Changing an antibody Fv against a Parachlamydiaceae glyoxalase

Our target was a glyoxalase from Parachlamydiaceae: MRTYHHLGIPTKEAKEGETYHANLKFSSTPFGANEFRIQWHRFDDDCEFNEIVKTIPHVAFKVDDLEAEIQDKIVVFGPYSPIKGFRAAMIITDDGFPIEFIETDLTDEKLIALEGKEALNINNINIK

The starting Fv, with its heavy chain (HC) and light chain (LC) each numbered sequentially, was: VH: QVQLQESGPGLVKPSETLSLTCTVSGGFEDILFVSWIRQPPGKGLEWIGYISRRGRTSYNPSLKSRVTISVDTSKKQFSLKLSSVTAADTAVYYCARDGGEDIGTGFDIWGQGTMVTVSS VL: QSALTQPASVSGSPGQSITISCTGTSSVNIGRLIVSWYQQHPGKAPKFMIYDVKPASSGVSNRFSGSKSGNTASLTISGLQAEDEADYYCSSELNSDYTAFGGGTKLTVL

A model of the two together, with the target as the first chain:
């Protein structure tokens, strides 16, 4: 089952409420900051994420089994785990659209609470 | 409000399996992760592994071949099994909640601990 | 064996401030980790004192604080009191699948 989690949109504009992730060289707004779960990402010029992640909006879905969902897909980022109990991967559809799948033991309420606090350590993502 | 309590045999013979239960009272729904942690007498804390409410586990590599952690949601219990024990496994064993309200990590609720002695 | 190194002991007099360090080994970058601190009195379970740099709950005295610099996290106890005499452990999730404890520090209040 796939359940809508958030829409991630790249932007060049600084957004109110964004947090800078110095290790990964990008900024993001909390996905819980609005009722539609729209998340903005602003990337430094030297950010090492692949070009698709930095330029094309993606839709994220919560899924029950990440490995099953990405089987036979073109995976362009991940699987990765920014915190315990949260795993994600980004794939590209046949027509070039980026999709993120999220497998998590955390509730949406817990994830939102963690985004607004120092507890969420986005800089602990596996950096290769 | 959430409380954890370890139970199980205090004495286990060498080569047998140590089996402990962590019983949750006062809010099983508030638990996303439980870790098992042990402390040999006079020594430091050693993390054994965790289990999520959905049953996902991860174990300390030094113990992984001998450890099984499980959850029974109907009984509101977490369990630890450690096989092929030796005297080196003598310790106080704790269960602890990891990641309470508004925090992503950290053992904010601990059981009282139960002493397990491995002796012939 | 621990990926987090603490001094074996520290001491201080009542009213003083003391600091307990927690340093990552060469493969551990504390600056990218959330470090937690625990207090343990003899015969008792550990108590969660510090979540990264802040008290873990409103029940923890504001005399306890955390900080990080480079590859070292520090627990500072100001206004040292007799009841602060205990063992102190740092801890961090080194990745999403493994948690480490420091070796522990015995604090003696003279």
């Amino acid at each position: 089952m796939r359940t809508y989690h958030h829409l991630g949109i790249p932007t060049k504009e600084a957004k109110e409420g964004e947090t800078y992730h110095a290790n990964l060289k990008f900024s993001s707004t909390p996905f819980g900051a609005n009722e539609f779960r729209i998340q903005w990402h602003r990337f430094d010029d030297d950010c090492e994420f692949n070009e698709i992640v930095k330029t094309i909006p993606h839709v994220a879905f919560k899924v029950d089994d990440l490995e099953a969902e990405i089987q036979d897909k073109i995976v362009v980022f991940g699987p990765y785990s920014p915190i315990k109990g949260f795993r994600a991967a980004m794939i590209i559809t046949d027509d070039g659209f980026p999709i993120e799948f999220i497998e998590t033991d955390l509730t949406d309420e817990k994830l939102i609470a963690l985004e607004g606090k120092e507890a969420l350590n986005i800089n602990n993502i596996n950096i290769k | 409000q959430v409380q954890l309590q370890e139970s199980g045999p205090g004495l286990v013979k060498p080569s047998e399996t140590l089996s402990l239960t962590c019983t949750v009272s006062g809010g099983f729904e508030d638990i996303l992760f439980v870790s098992w942690i042990r402390q040999p007498p006079g020594k430091g804390l050693e993390w054994i592994g965790y289990i999520s409410r959905r049953g996902r586990t991860s174990y300390n590599p030094s113990l992984k071949s001998r450890v099984t952690i499980s959850v029974d949601t109907s009984k509101k219990q977490f369990s630890l099994k450690l096989s092929s024990v030796t005297a080196a496994d003598t310790a106080v064993y704790y269960c602890a909640r990891d990641g309470g309200e508004d925090i992503g990590t950290g053992f904010d609720i601990w059981g009282q601990g139960t002493m397990v002695t491995v002796s012939s | 064996q621990s990926a987090l190194t603490q001094p074996a002991s520290v001491s201080g007099s009542p009213g003083q401030s003391i600091t307990i360090s927690c340093t990552g080994t060469s493969s551990v970058n504390i600056g990218r980790l959330i470090v937690s601190w625990y207090q343990q009195h003899p015969g008792k379970a550990p108590k969660f004192m510090i979540y990264d740099v802040k008290p873990a709950s409103s029940g923890v005295s504001n005399r306890f604080s955390g900080s990080k610099s480079g590859n070292t996290a520090s627990l500072t106890i100001s206004g040292l009191q007799a009841e602060d005499e205990a063992d102190y452990y740092c801890s961090s999730e080194l990745n999403s699948d493994y948690t480490a404890f420091g070796g522990g520090t015995k604090l003696t209040v003279l």

Every structure and binding outcome here was predicted by computer, not measured.

The first design paired HC F33L with LC Y51V, and predicted affinity fell. HC Phe33, in CDR-H1, had rested against the target's Lys84, Gly85, Asp105 and Leu106, while framework residue LC Tyr51 only grazed target Ala119. The variant could not be placed reliably, so the lost phenyl ring was only a suspect. The starting Fv remained the baseline.

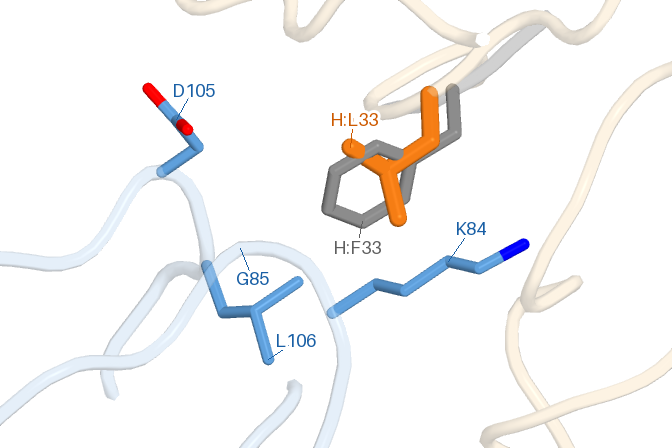
HC F33L is shown with the old side chain in gray, the new one in orange, and target Lys84, Gly85, Asp105 and Leu106 in blue. Only one of the repeated predictions is pictured each time, with dashes for its possible hydrogen bonds; only those that persist from model to model count as bonds in the text.

Next came HC I103L with LC S96R, which scored below the baseline. The backbone of HC Ile103, in CDR-H3, had hydrogen-bonded to target Lys110, and LC Ser96, in CDR-L3, to target Ser81. No trustworthy complex emerged, but arginine may have been too bulky for the serine's place.

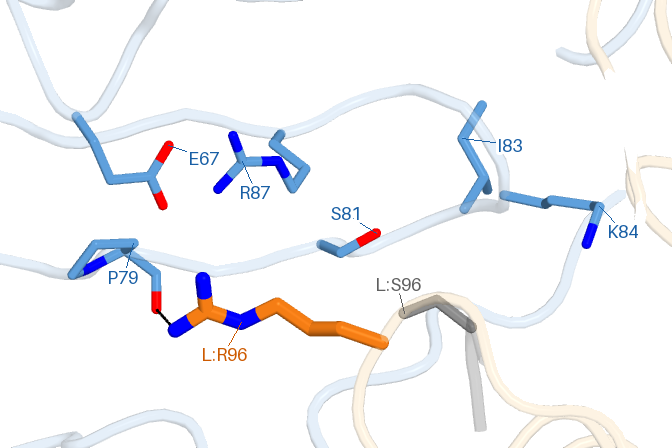
LC S96R is shown near target Ser81, Ile83, Lys84 and Arg87.

Combining HC F33L with HC R56E was predicted to weaken binding. HC Arg56, in CDR-H2, had sat near the like charge of target Arg87, so you might have expected glutamate to help. The model settled on no clear arrangement, and any relief apparently failed to make up for replacing HC Phe33.

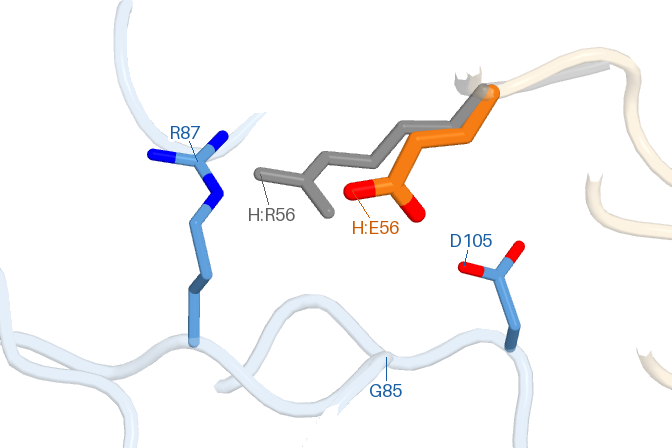
HC R56E is laid onto the earlier pose, beside target Gly85, Arg87 and Asp105.

With HC F33Y and HC D98E, the Fv underperformed in silico. Both original residues had met target Lys84, HC Phe33 by packing and HC Asp98, in CDR-H3, through a salt bridge. The new geometry was uncertain. Since the changes added just a hydroxyl and a methylene, the fit around that lysine may have been tight.

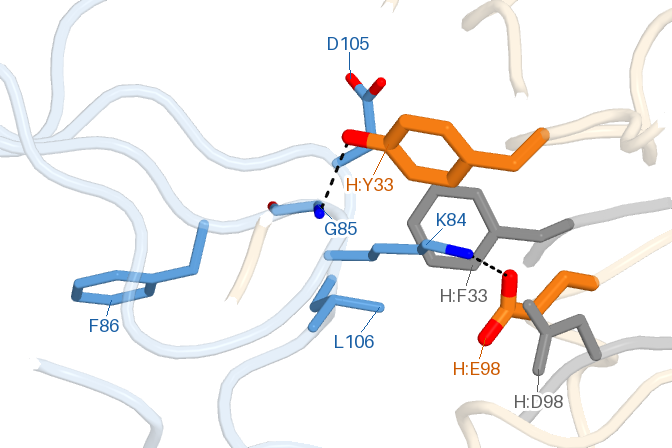
HC F33Y and HC D98E appear with target Lys84, Gly85, Phe86, Asp105 and Leu106.

The following design made HC G104P and HC T105Y in CDR-H3, and predicted affinity rose. The glycine had only brushed target Leu114 and Ala119, and the threonine had held no lasting contact. Now HC Pro104 lay against target Lys110 and Leu114, while HC Tyr105 packed against target Lys84 and Leu114 and hydrogen-bonded to that lysine's backbone. Proline may have stiffened the loop while the aromatic ring covered exposed nonpolar surface, though their contributions could not be separated.

The pose shifted too. LC Ile34 reached target Lys117, and LC Ser96 gained contact with target Ile83 and a hydrogen bond to the backbone of target Ser81. Packing was lost between HC Ser52 and target Asp105, and between LC Glu93 and target Lys84. This design became the baseline.

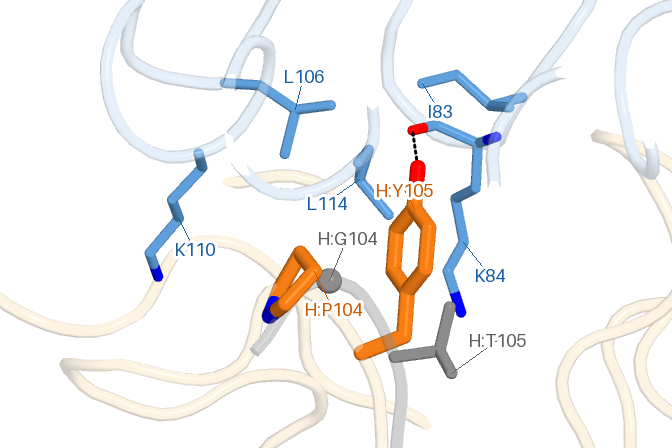
HC G104P and HC T105Y appear near target Lys84, Lys110 and Leu114, with the old binder laid onto the new pose.

On that background, HC F33L with LC N95D scored far below the baseline. LC Asn95, in CDR-L3, had lacked a regular partner, whereas HC Phe33 had still covered the patch around target Lys84 and Leu106. There was no dependable structure to inspect. Every design containing HC Leu33 had lost ground, which suggested that the flat ring mattered, although it was never changed alone.

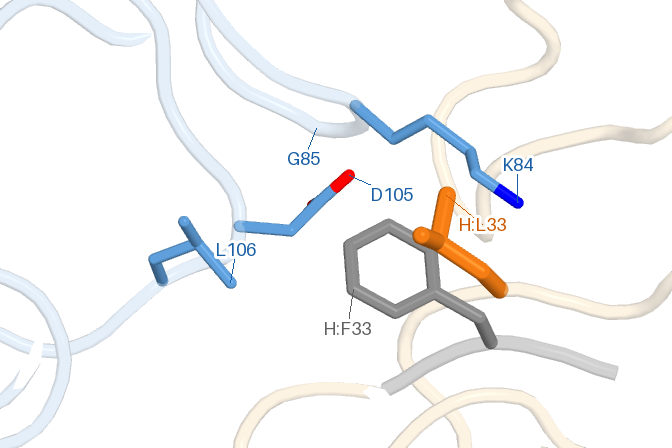
HC F33L is drawn against target Lys84, Gly85, Asp105 and Leu106.

HC Y50E together with HC G99E was computed to be strongly unfavorable. HC Tyr50, in CDR-H2, had leaned on target Lys84, and HC Gly99, in CDR-H3, had skimmed target Lys110. Each glutamate formed a salt bridge with the corresponding lysine. But the pose moved: HC Phe33 lost target Leu106, HC Leu32 traded target Lys110 for Leu106, and HC Arg56 stopped packing against target Arg87. Other gains, including a bridge from HC Arg54 to target Asp64, did not compensate. Perhaps the bridges could not repay the disturbed packing and the cost of stripping water from charged groups.

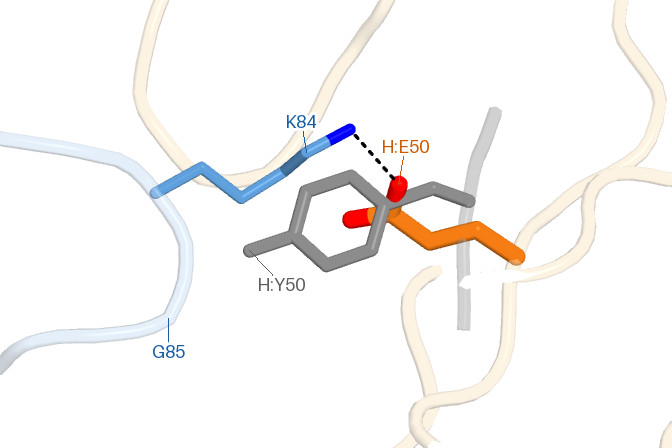
HC Y50E is shown beside target Lys84 and Gly85.

When HC D98T was paired with LC Y51D, predicted affinity fell sharply. HC Asp98 had formed a salt bridge with target Lys84, while LC Tyr51 had made only glancing contact with target Leu114. The variant's placement was unresolved, but threonine carries no charge, so losing the bridge was a plausible cause.

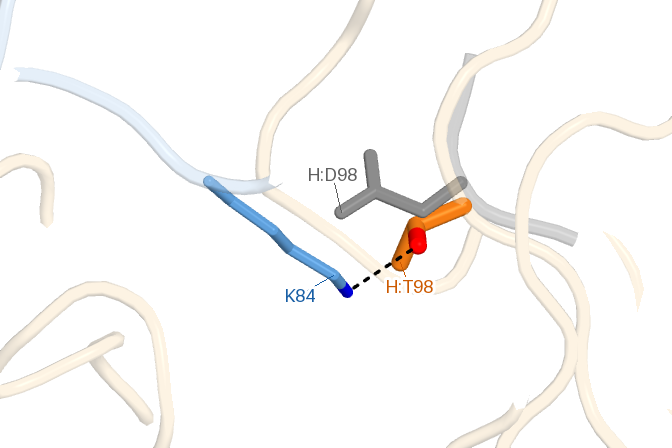
HC D98T is shown with target Lys84.

In CDR-L3, LC L94I with LC S96A outperformed the baseline in silico. Neither leucine nor isoleucine engaged the target consistently. LC Ala96 kept the serine's packing against target Ser81 and Ile83 but gave up its hydrogen bonds to the former. The contacts alone did not explain the gain, although a small nonpolar group may have suited the neighboring target isoleucine. Both changes were carried forward.

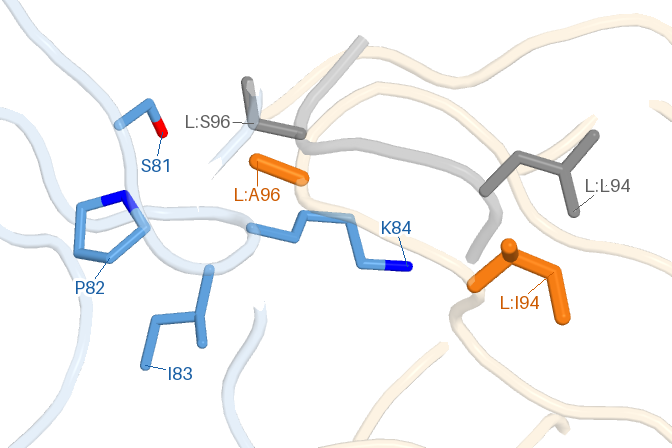
LC S96A and LC L94I appear alongside target Ser81, Pro82, Ile83 and Lys84.

The design with HC Y105W and LC R32K scored below this new baseline. Tryptophan retained the packing against target Lys84 and Leu114 and added Ile83, but lacked the tyrosine's hydrogen bond to the target backbone. In CDR-L1, LC Lys32 dropped the arginine's bond to the backbone of target Tyr20. LC Glu93 regained packing against target Lys84, while HC Pro104 lost target Lys110 and HC Arg56 lost a bridge to target Glu67. The extra packing seemed a poor trade for those contacts.

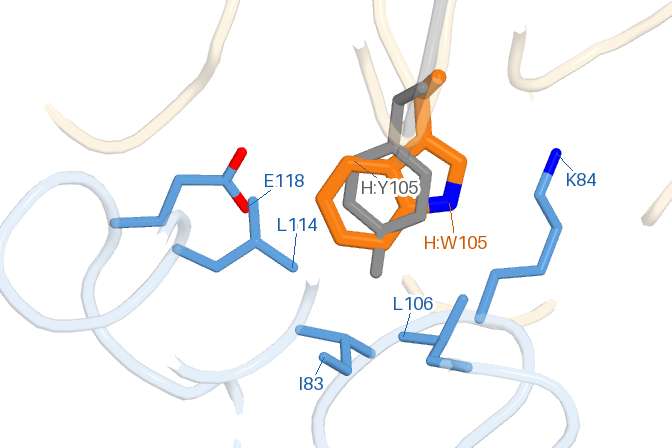
HC Y105W is drawn among target Ile83, Lys84, Leu106, Leu114 and Glu118.

HC Y50K plus HC R56Q was predicted to weaken binding greatly. Despite their like charges, HC Arg56 had packed against target Arg87, while bridging to target Glu67 and Glu103. Glutamine could not supply those salt bridges, and replacing HC Tyr50 with lysine probably put a positive charge beside target Lys84. Without a credible pose, both explanations remained inferences.

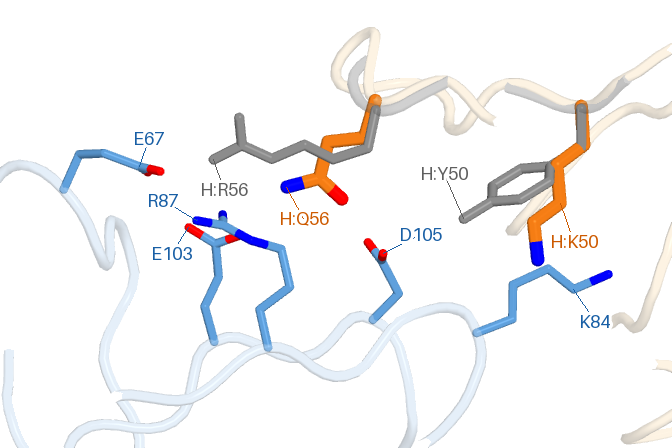
HC R56Q and HC Y50K are laid onto the earlier pose, with target Glu67, Lys84, Arg87 and Glu103.

Then came HC F33D with LC E93Y, which underperformed badly in silico. These changes removed both the ring over target Lys84, Gly85, Asp105 and Leu106 and the CDR-L3 salt bridge to the same lysine. The prediction could not position this Fv with confidence, but either loss could have been costly.

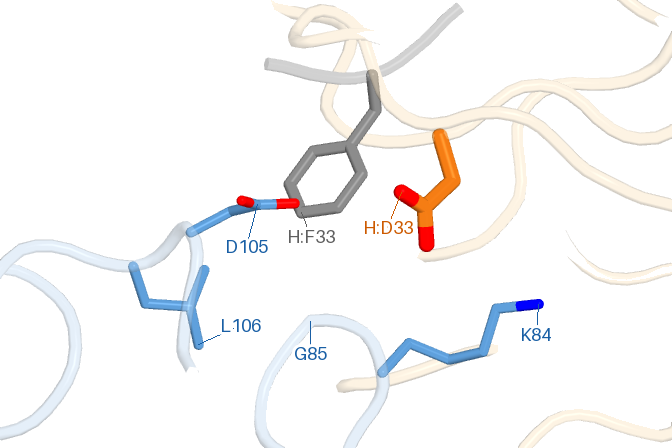
HC F33D appears with target Lys84, Gly85, Asp105 and Leu106.

The pairing of HC S52D with HC E101D was computed to be favorable. HC Ser52, in CDR-H2, had just reached target Asp105, and its replacement had no stable partner. In CDR-H3, HC Asp101 grazed target Lys110 as the glutamate had. Elsewhere, HC Arg54 lost its packing against target Asp105. Nothing in these contacts accounted for the improvement, and both changes entered the baseline.

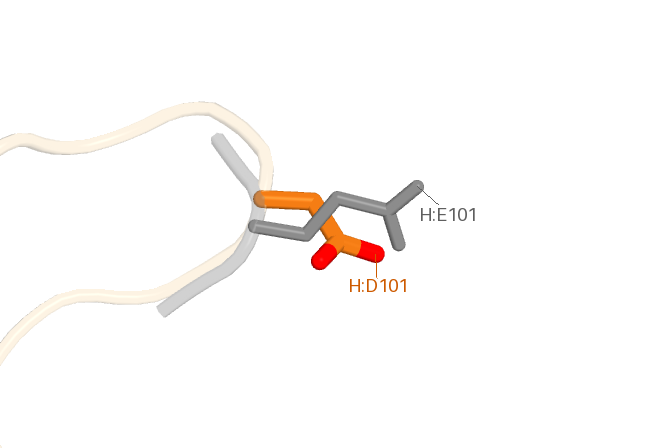
HC E101D is shown with no target residue close enough to draw.

With HC Y50T and LC N95S, predicted affinity was essentially unchanged. HC Thr50 scarcely reached target Lys84, where the tyrosine had packed. LC Ser95 settled against target Asn121, which the asparagine had only brushed, and framework residue LC Lys68 no longer sat near the like charge of target Lys117. Losses and gains may have cancelled, or the tyrosine may have mattered little. Neither change was kept.

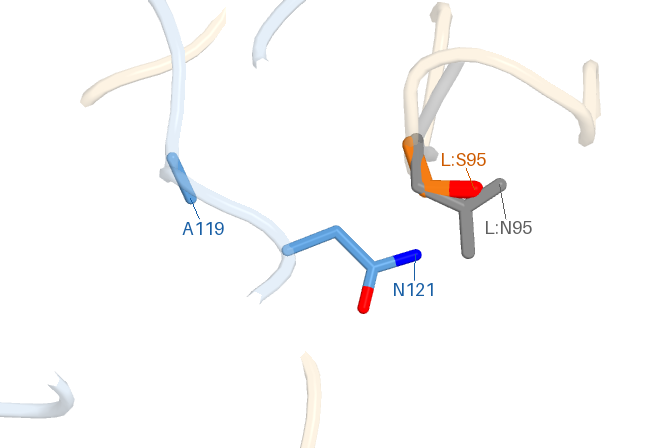
LC N95S is shown near target Ala119 and Asn121.

The best design therefore carried HC S52D, E101D, G104P and T105Y, with LC L94I and S96A. It scored far above the starting Fv, although its modelled interface was only moderately confident. Its sequence was: VH: QVQLQESGPGLVKPSETLSLTCTVSGGFEDILFVSWIRQPPGKGLEWIGYIDRRGRTSYNPSLKSRVTISVDTSKKQFSLKLSSVTAADTAVYYCARDGGDDIPYGFDIWGQGTMVTVSS VL: QSALTQPASVSGSPGQSITISCTGTSSVNIGRLIVSWYQQHPGKAPKFMIYDVKPASSGVSNRFSGSKSGNTASLTISGLQAEDEADYYCSSEINADYTAFGGGTKLTVL

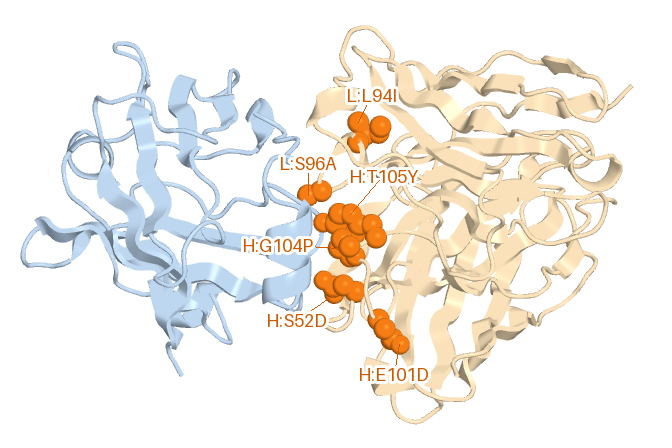
The whole final complex is shown with the target in pale blue, the binder in pale orange, and side chains that differ from the start as orange spheres.

So what did this target want? The predictions favored surrounding its Lys84 with aromatic rings, HC Phe33 and HC Tyr105, and with carboxylates, HC Asp98 and LC Glu93. They favored HC Pro104 and HC Tyr105 as a pair, covering target Lys110 and Leu114 and offering a hydroxyl to the target backbone. The preferred design also placed the small LC Ala96 against target Ser81 and Ile83, kept HC Arg54 and HC Arg56 by the acidic patch around target Glu103, and retained the hydrogen bonding of LC Arg32.

Because changes always came in pairs, the cautions about single positions were tentative. The predictions disfavored designs that replaced HC Phe33, altered the acidic partners of target Lys84, put a charge at HC position 50, or put a long cationic side chain at LC position 96. Nor did they reward extra salt bridges when the surrounding packing was disturbed.